# Tuning an antibody Fv against a Lachnospiraceae DUF3502 protein

A lone methionine sits between an aspartate and a glycine at this mostly helical site on a DUF3502 domain-containing protein from Lachnospiraceae. Every structure and binding outcome here was computed, and nothing was measured.

Target, possibly one domain of the protein: MINMPPPVDTLVPGLAFEGEDAKIVTEGTLTIGGYVSQAQVQFIDGNLDIEKDWDAYIQKLKDMGVEEYIAAYQRGYDAYMAAAEAAGN

Starting Fv: VH: EVQLVESGGGLVQPGGSLRLSCAASGFTISNYGMHWVRQAPGKGLEWVASINPFGGSTSYADSVKGRFTISADTSKNTAYLQMNSLRAEDTAVYYCARGRYTDDGKPPFNNTPLAYWGQGTLVTVSS VL: DIQMTQSPSSLSASVGDRVTITCRASQSVFYALAWYQQKPGKAPKLLIYSAYRLQSGVPSRFSGSRSGTDFTLTISSLQPEDFATYYCQQGKSEPLTFGQGTKVEIK

A model of the two together, with the target as the first chain:
């Protein structure tokens, strides 16, 4: 089984992000998601090799800001879950 | 201590060939992405070629595709740039570089922020 | 290809000045931007990676920031050893590209 990073273009519908996090998520969805989609095609068609290219691919995502993207998304999700919990869900 | 030492530069005629070497110490070269960056006299920096770790993908600037080949030899802990069909515009100081990796317990990665550089080797292509 | 437009091409400054150098990407590179310092006859030295992260061993007077496709390198109080040429570099996609450089000179 090939262990790939989570698709960055998959978002929880209805989440709202505030301030700088909204900008990070918007730009990250486009930039990181575009790169991931392009790389997935290359891994599937063999132009990238999982055994040889995986570590470079993961580091490239980090260099592009994937950790910043995930952190912003996580803050929005945590706020959403906290609001839902306070409403008695 | 991480060190990179380039060698193999010199004067060569147009159409000629030259092989640059980048001897690495302080790390195992095949575990990291390696890069060649050049700088023409009085000009800025230009990326030339990259090789991913573990014999992974290679990539090249359009200006050198089909003429230059990047490779690495783990047994000698050395990266190479084979340069064929050289032209006057290839005249430059050629640097080898390795990506950033600061955490000892993490796997080596190809890292485009270039934290380690050699001193450079001058290639002059002239009649 | 992603073009990196760096400004100014050169500037003159005195020790203690606040210096700001900018770099604009022709398309989004998100956080994939690095800054380098180069002194004559020497290899470049990495200062900033991931747009804002300080490389180990680099003095805290150096900082980087990002606003969309605009990136800024700031030296809060210029020191004598900071007179050099500075380059930005995008790492999002190949070909990896550098700005044309900014030479910081003694006033």
């Amino acid at each position: 089984m090939i262990n790939m990073p989570p698709p960055v273009d998959t978002l929880v519908p209805g989440l709202a992000f505030e301030g700088e996090d909204a900008k990070i998520v918007t730009e990250g969805t486009l930039t990181i998601g575009g790169y991931v989609s392009q790389a997935q095609v290359q891994f599937i068609d063999g132009n990238l090799d999982i055994e040889k290219d995986w570590d470079a691919y993961i580091q490239k995502l980090k260099d592009m800001g994937v950790e910043e993207y995930i952190a912003a998304y996580q803050r929005g999700y945590d706020a959403y879950m906290a609001a839902a919990e306070a409403a008695g869900n | 201590e991480v060190q990179l030492v380039e060698s193999g530069g010199g004067l060569v005629q147009p159409g000629g060939s030259l092989r640059l070497s980048c001897a690495a110490s302080g790390f195992t070269i095949s575990n990291y992405g390696m890069h060649w960056v050049r700088q023409a006299p009085g000009k800025g920096l230009e990326w030339v070629a990259s090789i991913n770790p573990f014999g992974g993908s290679t990539s090249y600037a359009d200006s050198v595709k089909g003429r230059f080949t990047i490779s690495a030899d783990t047994s000698k802990n050395t990266a190479y740039l084979q340069m064929n069909s050289l032209r006057a515009e290839d005249t430059a100081v050629y640097y080898c570089a390795r990506g950033r990796y600061t955490d000892d317990g993490k796997p080596p990665f190809n890292n485009t922020p270039l934290a380690y550089w050699g001193q450079g080797t001058l290639v002059t292509v002239s009649s | 290809d992603i073009q990196m437009t760096q400004s100014p091409s050169s500037l003159s400054a005195s020790v203690g000045d606040r210096v700001t150098i900018t770099c604009r990407a022709s398309q989004s590179v998100f956080y994939a931007l690095a800054w380098y310092q180069q002194k004559p006859g020497k290899a470049p030295k990495l200062l900033i990676y991931s747009a804002y992260r300080l490389q180990s061993g680099v003095p805290s007077r150096f900082s980087g920031s990002r606003s969309g496709t605009d990136f800024t390198l700031t030296i809060s109080s210029l020191q004598p050893e900071d007179f050099a040429t500075y380059y930005c570099q995008q790492g999002k996609s190949e070909p990896l590209t550098f700005g044309q450089g900014t030479k910081v000179e003694i006033k």

Numbering runs sequentially along each chain. Binder residues are marked heavy or light, and "the reference" means the best design so far.

## Trial 1: heavy N111Y/P113H

With heavy N111Y/P113H in place, the target was predicted to be engaged worse than by the reference. In CDR-H3, heavy N111 had grazed target Q59 and D63, while heavy P113 rested against D63. The variant had no reliable pose. Extra bulk or the loss of proline's rigidity could be responsible, but the swaps cannot be separated.

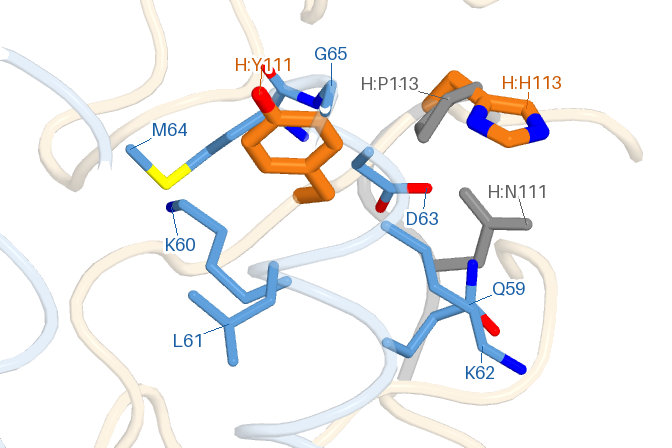
Heavy N111Y/P113H overlaid on the earlier pose near target Q59 and D63, with old side chains gray, new ones orange and target residues blue. Throughout, dashed lines are the polar contacts of just the one model drawn; the discussion ignores those that don't recur across predictions.

## Trial 2: heavy G56L with light S28D

The predicted effect of heavy G56L with light S28D on binding was negative. Heavy G56 in CDR-H2 had no lasting target contact, whereas light S28 in CDR-L1 hydrogen-bonded to target E27. No convincing complex emerged. An aspartate beside that glutamate could be repelled, though the heavy swap may also have contributed.

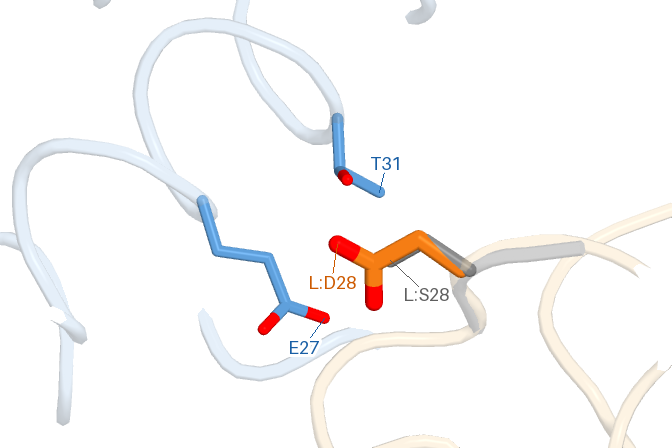
Light S28D overlaid on the earlier pose beside target E27 and T31.

## Trial 3: light A32Y

So here's the deal with light A32Y: it was predicted to bind worse. The CDR-L1 alanine had nestled against target M64, and the tyrosine variant could not be placed confidently. The ring was probably too large for that space.

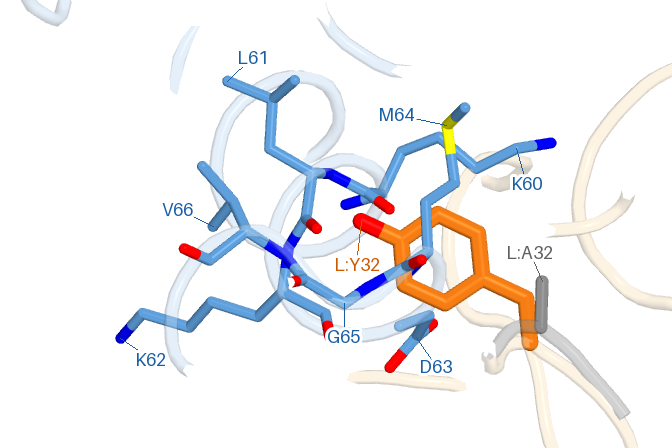
Light A32Y overlaid on the earlier pose near target K60 through V66.

## Trial 4: light G91Y

With light G91Y in place, the binder matched the reference in the predictions. The CDR-L3 glycine's backbone had hydrogen-bonded to target K60. Tyrosine instead lay against target D63 and hydrogen-bonded to its backbone. The pose shifted, and light Y31 lost its backbone bond to target M64, so gains and losses apparently cancelled. The swap was not kept.

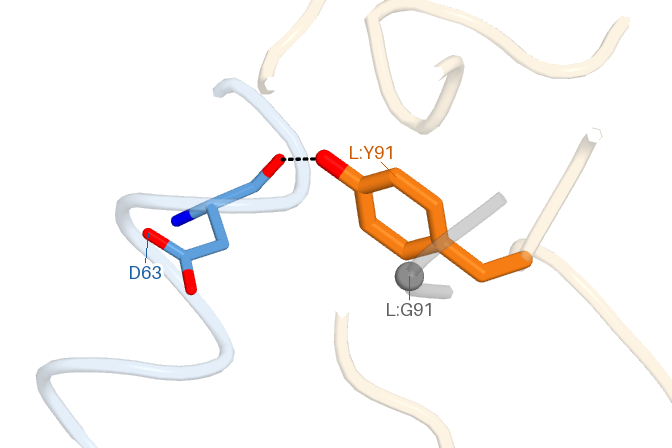
Light G91Y beside target D63.

## Trial 5: heavy T112R

Swapped into the reference, heavy T112R impaired predicted binding. This CDR-H3 threonine had no consistent contact with the target, and the arginine variant's placement was uncertain, so the contacts leave the result unexplained.

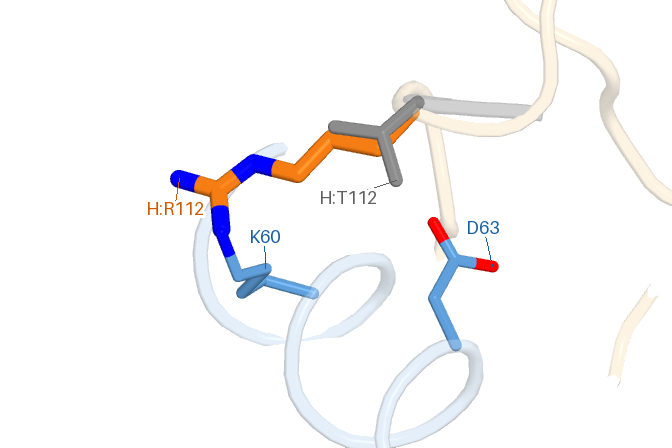
Heavy T112R overlaid on the earlier pose near target K60 and D63.

## Trial 6: light A32L

Note on light A32L: predicted binding went up. Like alanine, leucine sat against target M64, but the pose shifted. Light F30 picked up M64 while leaving target Y69, and light Y49 reached target D63. The backbone hydrogen bonds from light Y31 to target M64 and light G91 to target K60 disappeared.

Leucine plausibly offered the methionine more nonpolar surface than alanine without tyrosine's bulk. This design became the reference.

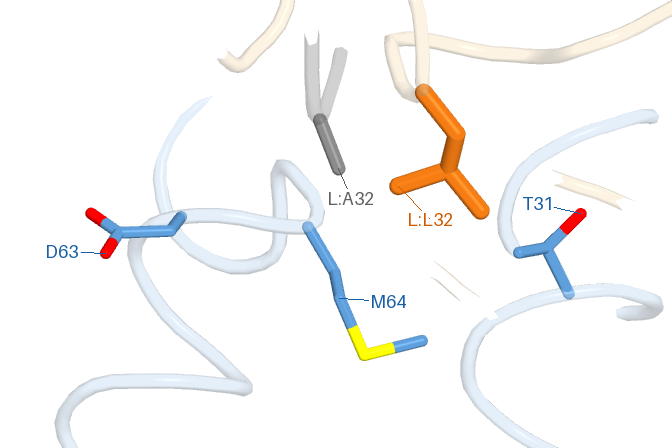
Light A32L with target T31, D63 and M64.

## Trial 7: heavy P108L

With heavy P108L in place, the modelled target was engaged better than by the reference. The CDR-H3 proline had touched only target Q38, whereas leucine spread across Y35, Q38, A39 and Q42. Heavy F109 also gained contact with target K60, and light S67 hydrogen-bonded to target E20. The longer nonpolar side chain likely covered this helix face more fully. The swap was carried forward alongside light A32L.

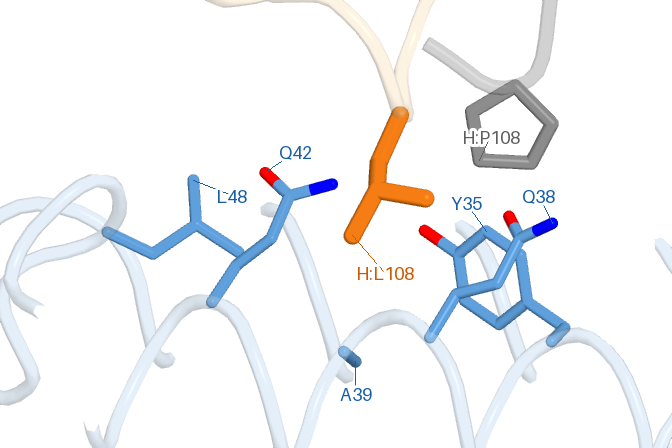
Heavy P108L near target Y35, Q38, A39 and Q42, with the old binder laid onto the new pose.

## Trial 8: heavy L108E

The effect of heavy L108E on computed binding was negative. Glutamate kept none of leucine's contacts along the target helix. Heavy F109 moved from target K60 to T31 and G34, and light S67 lost its bond to target E20. A charged group presumably preferred water to the surface that leucine had covered, so leucine stayed.

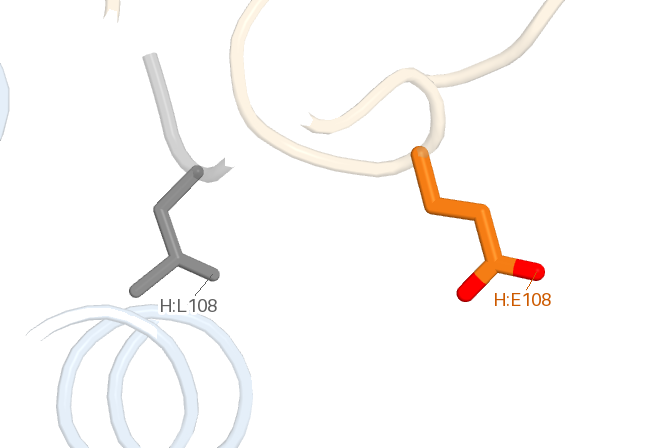
Heavy L108E, with the old binder laid onto the new pose.

## Trial 9: light Y52K

The light Y52K variant was predicted to bind about the same. In CDR-L2, tyrosine had leaned on target E68 and hydrogen-bonded to it. Lysine kept the contact and formed a salt bridge instead. Either partner seemed to suit this carboxylate, and the reference retained tyrosine.

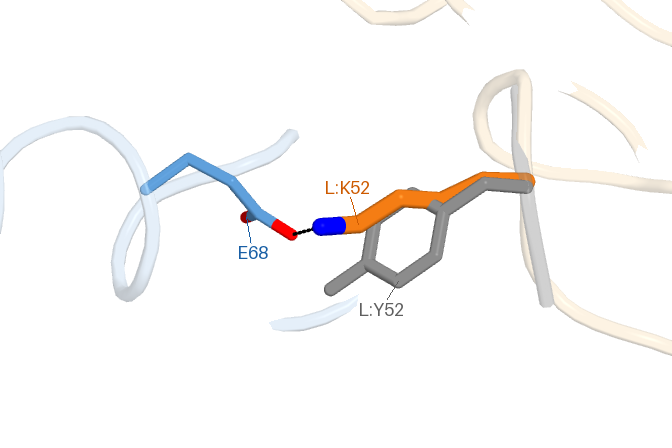
Light Y52K beside target E68.

## Trial 10: light F30E

With light F30E in place, the binder was predicted to underperform the reference by a wide margin. This CDR-L1 phenylalanine had been surrounded by target I24, E27, G28, T31, I32, M64 and G65. The variant had no dependable pose. Glutamate would remove the ring from a largely nonpolar pocket and put a negative charge near E27.

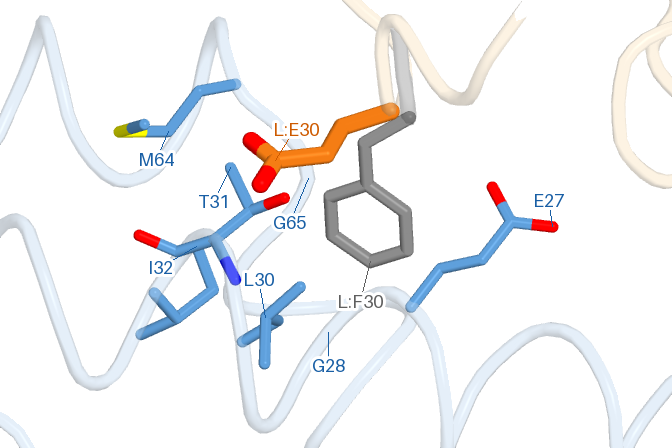
Light F30E overlaid on the earlier pose near target E27, T31, I32 and M64.

## Trial 11: heavy Y101G

Swapped into the reference, heavy Y101G left predicted binding essentially unchanged. The CDR-H3 tyrosine had touched and hydrogen-bonded to target D63, while glycine made no stable contact. Meanwhile, heavy F109 traded target K60 for L48 and D53. Either the tyrosine contributed little or this rearrangement compensated. The swap was not adopted.

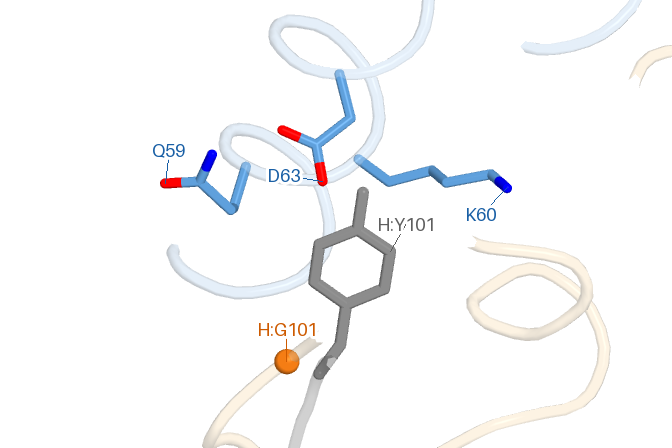
Heavy Y101G near target Q59, K60 and D63.

## Trial 12: light F30L

Note on light F30L: predicted binding fell sharply. With leucine replacing the ring between target I24, I32 and M64, the complex could not be modelled confidently. Hydrophobicity alone was apparently insufficient. Phenylalanine's size and flat face may suit a pocket lined by target G28 and G65, since glycines leave backbone exposed for close packing.

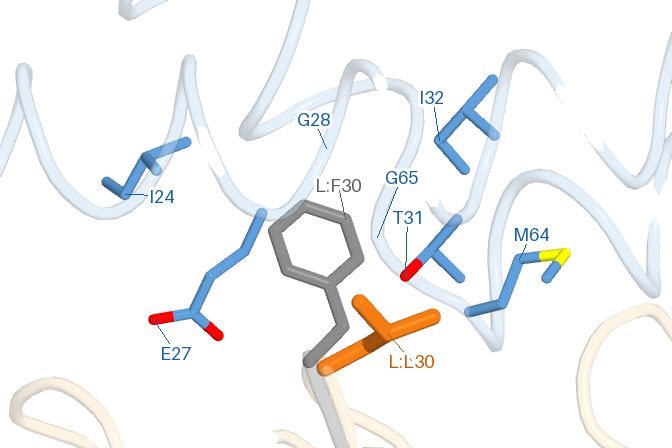
Light F30L overlaid on the earlier pose near target I24, G28, I32, M64 and G65.

## Trial 13: heavy F109K

With heavy F109K in place, predicted engagement was far worse than for the reference. This CDR-H3 ring had lain against target K60, and the lysine variant found no trustworthy placement. An aromatic ring can pack along a lysine's hydrocarbon stem, whereas another lysine might repel it. The ring may also have supported the loop's shape.

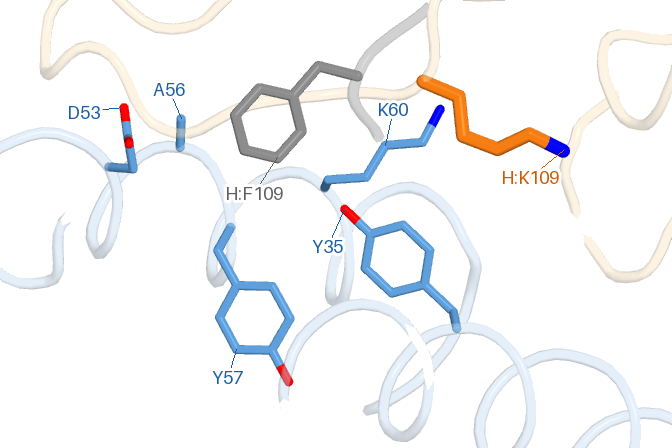
Heavy F109K overlaid on the earlier pose near target Y35, D53, A56, Y57 and K60.

## Trial 14: light F30N

The predicted effect of light F30N was strongly negative. Small, polar asparagine replaced the ring in the pocket around target I32 and M64, and no well-defined pose resulted. Charged, aliphatic and neutral polar replacements had now all fared much worse, suggesting that the missing aromatic ring was the common cause.

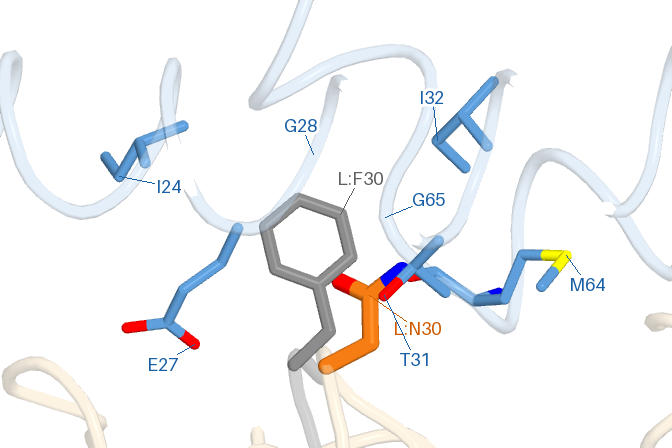
Light F30N overlaid on the earlier pose near target I24, T31, I32 and M64.

## Trial 15: heavy D104N/K106H

Here's the deal with heavy D104N/K106H: it was predicted to bind better. In CDR-H3, heavy D104 had no persistent contact, but asparagine settled against target K52 and hydrogen-bonded to its backbone and to target D53. Histidine kept heavy K106's contact with target L48 and added a hydrogen bond to Q42.

Heavy F109 moved from target K60 to L48 and D53, heavy N110 gained a backbone bond to K60, and heavy L108 let go of Q42. Removing a negative charge near D53 may have helped, but neither swap was tested alone. Both were kept.

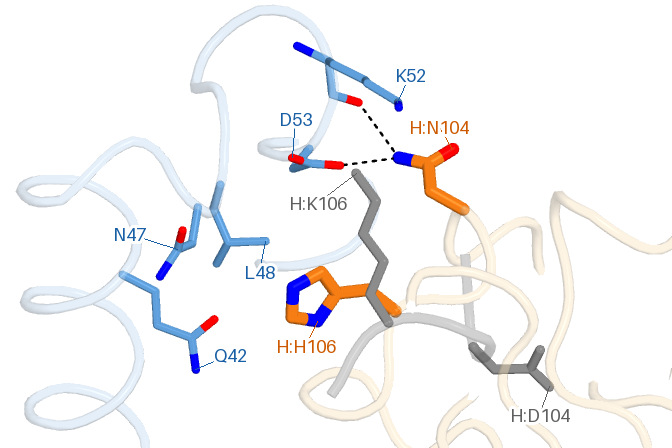
Heavy D104N/K106H with target Q42, N47, L48, K52 and D53.

## The resulting design

The best design combined light A32L with heavy D104N/K106H/P108L. It was predicted to bind far better than the starting Fv, with moderate confidence in the interface.

Final Fv: VH: EVQLVESGGGLVQPGGSLRLSCAASGFTISNYGMHWVRQAPGKGLEWVASINPFGGSTSYADSVKGRFTISADTSKNTAYLQMNSLRAEDTAVYYCARGRYTDNGHPLFNNTPLAYWGQGTLVTVSS VL: DIQMTQSPSSLSASVGDRVTITCRASQSVFYLLAWYQQKPGKAPKLLIYSAYRLQSGVPSRFSGSRSGTDFTLTISSLQPEDFATYYCQQGKSEPLTFGQGTKVEIK

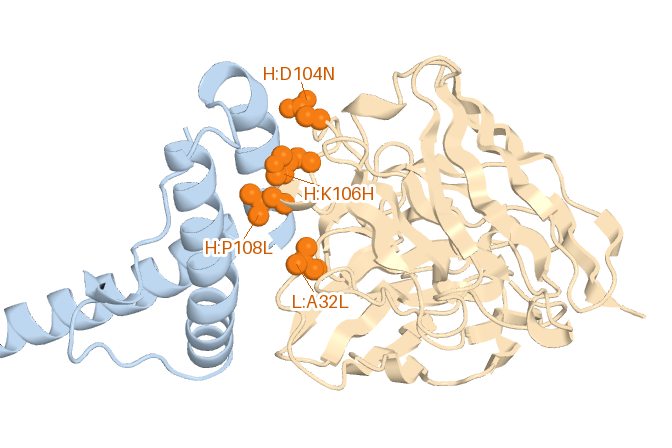
The final complex, with the target pale blue, the binder pale orange and side chains changed from the start as orange spheres.

## What this target wants

The predictions favor two nonpolar anchoring regions. On the light chain, keep F30 in the pocket around target I24, I32 and G65, with a medium-sized aliphatic residue at light 32 against M64. On the heavy chain, they favor L108 along target Y35, Q38 and A39, and F109, which finished against target L48, D53, A56 and Y57.

Around those anchors, the models favor hydrogen-bond donors and positive charges facing target acids. Light S28 and R66 met E27, light R53 met E67 and E68, and heavy R100 met D63, though none was tested alone. Heavy N104 and H106 were favored as a pair. Light 52 accepted tyrosine or lysine, and light 91 and heavy 101 each tolerated glycine or tyrosine.

The predictions argue against replacing light F30, putting tyrosine at light 32, or introducing glutamate at heavy 108 or lysine at heavy 109. They also suggest caution with larger side chains at heavy 111 to 113 and, more tentatively, an acid at light 28.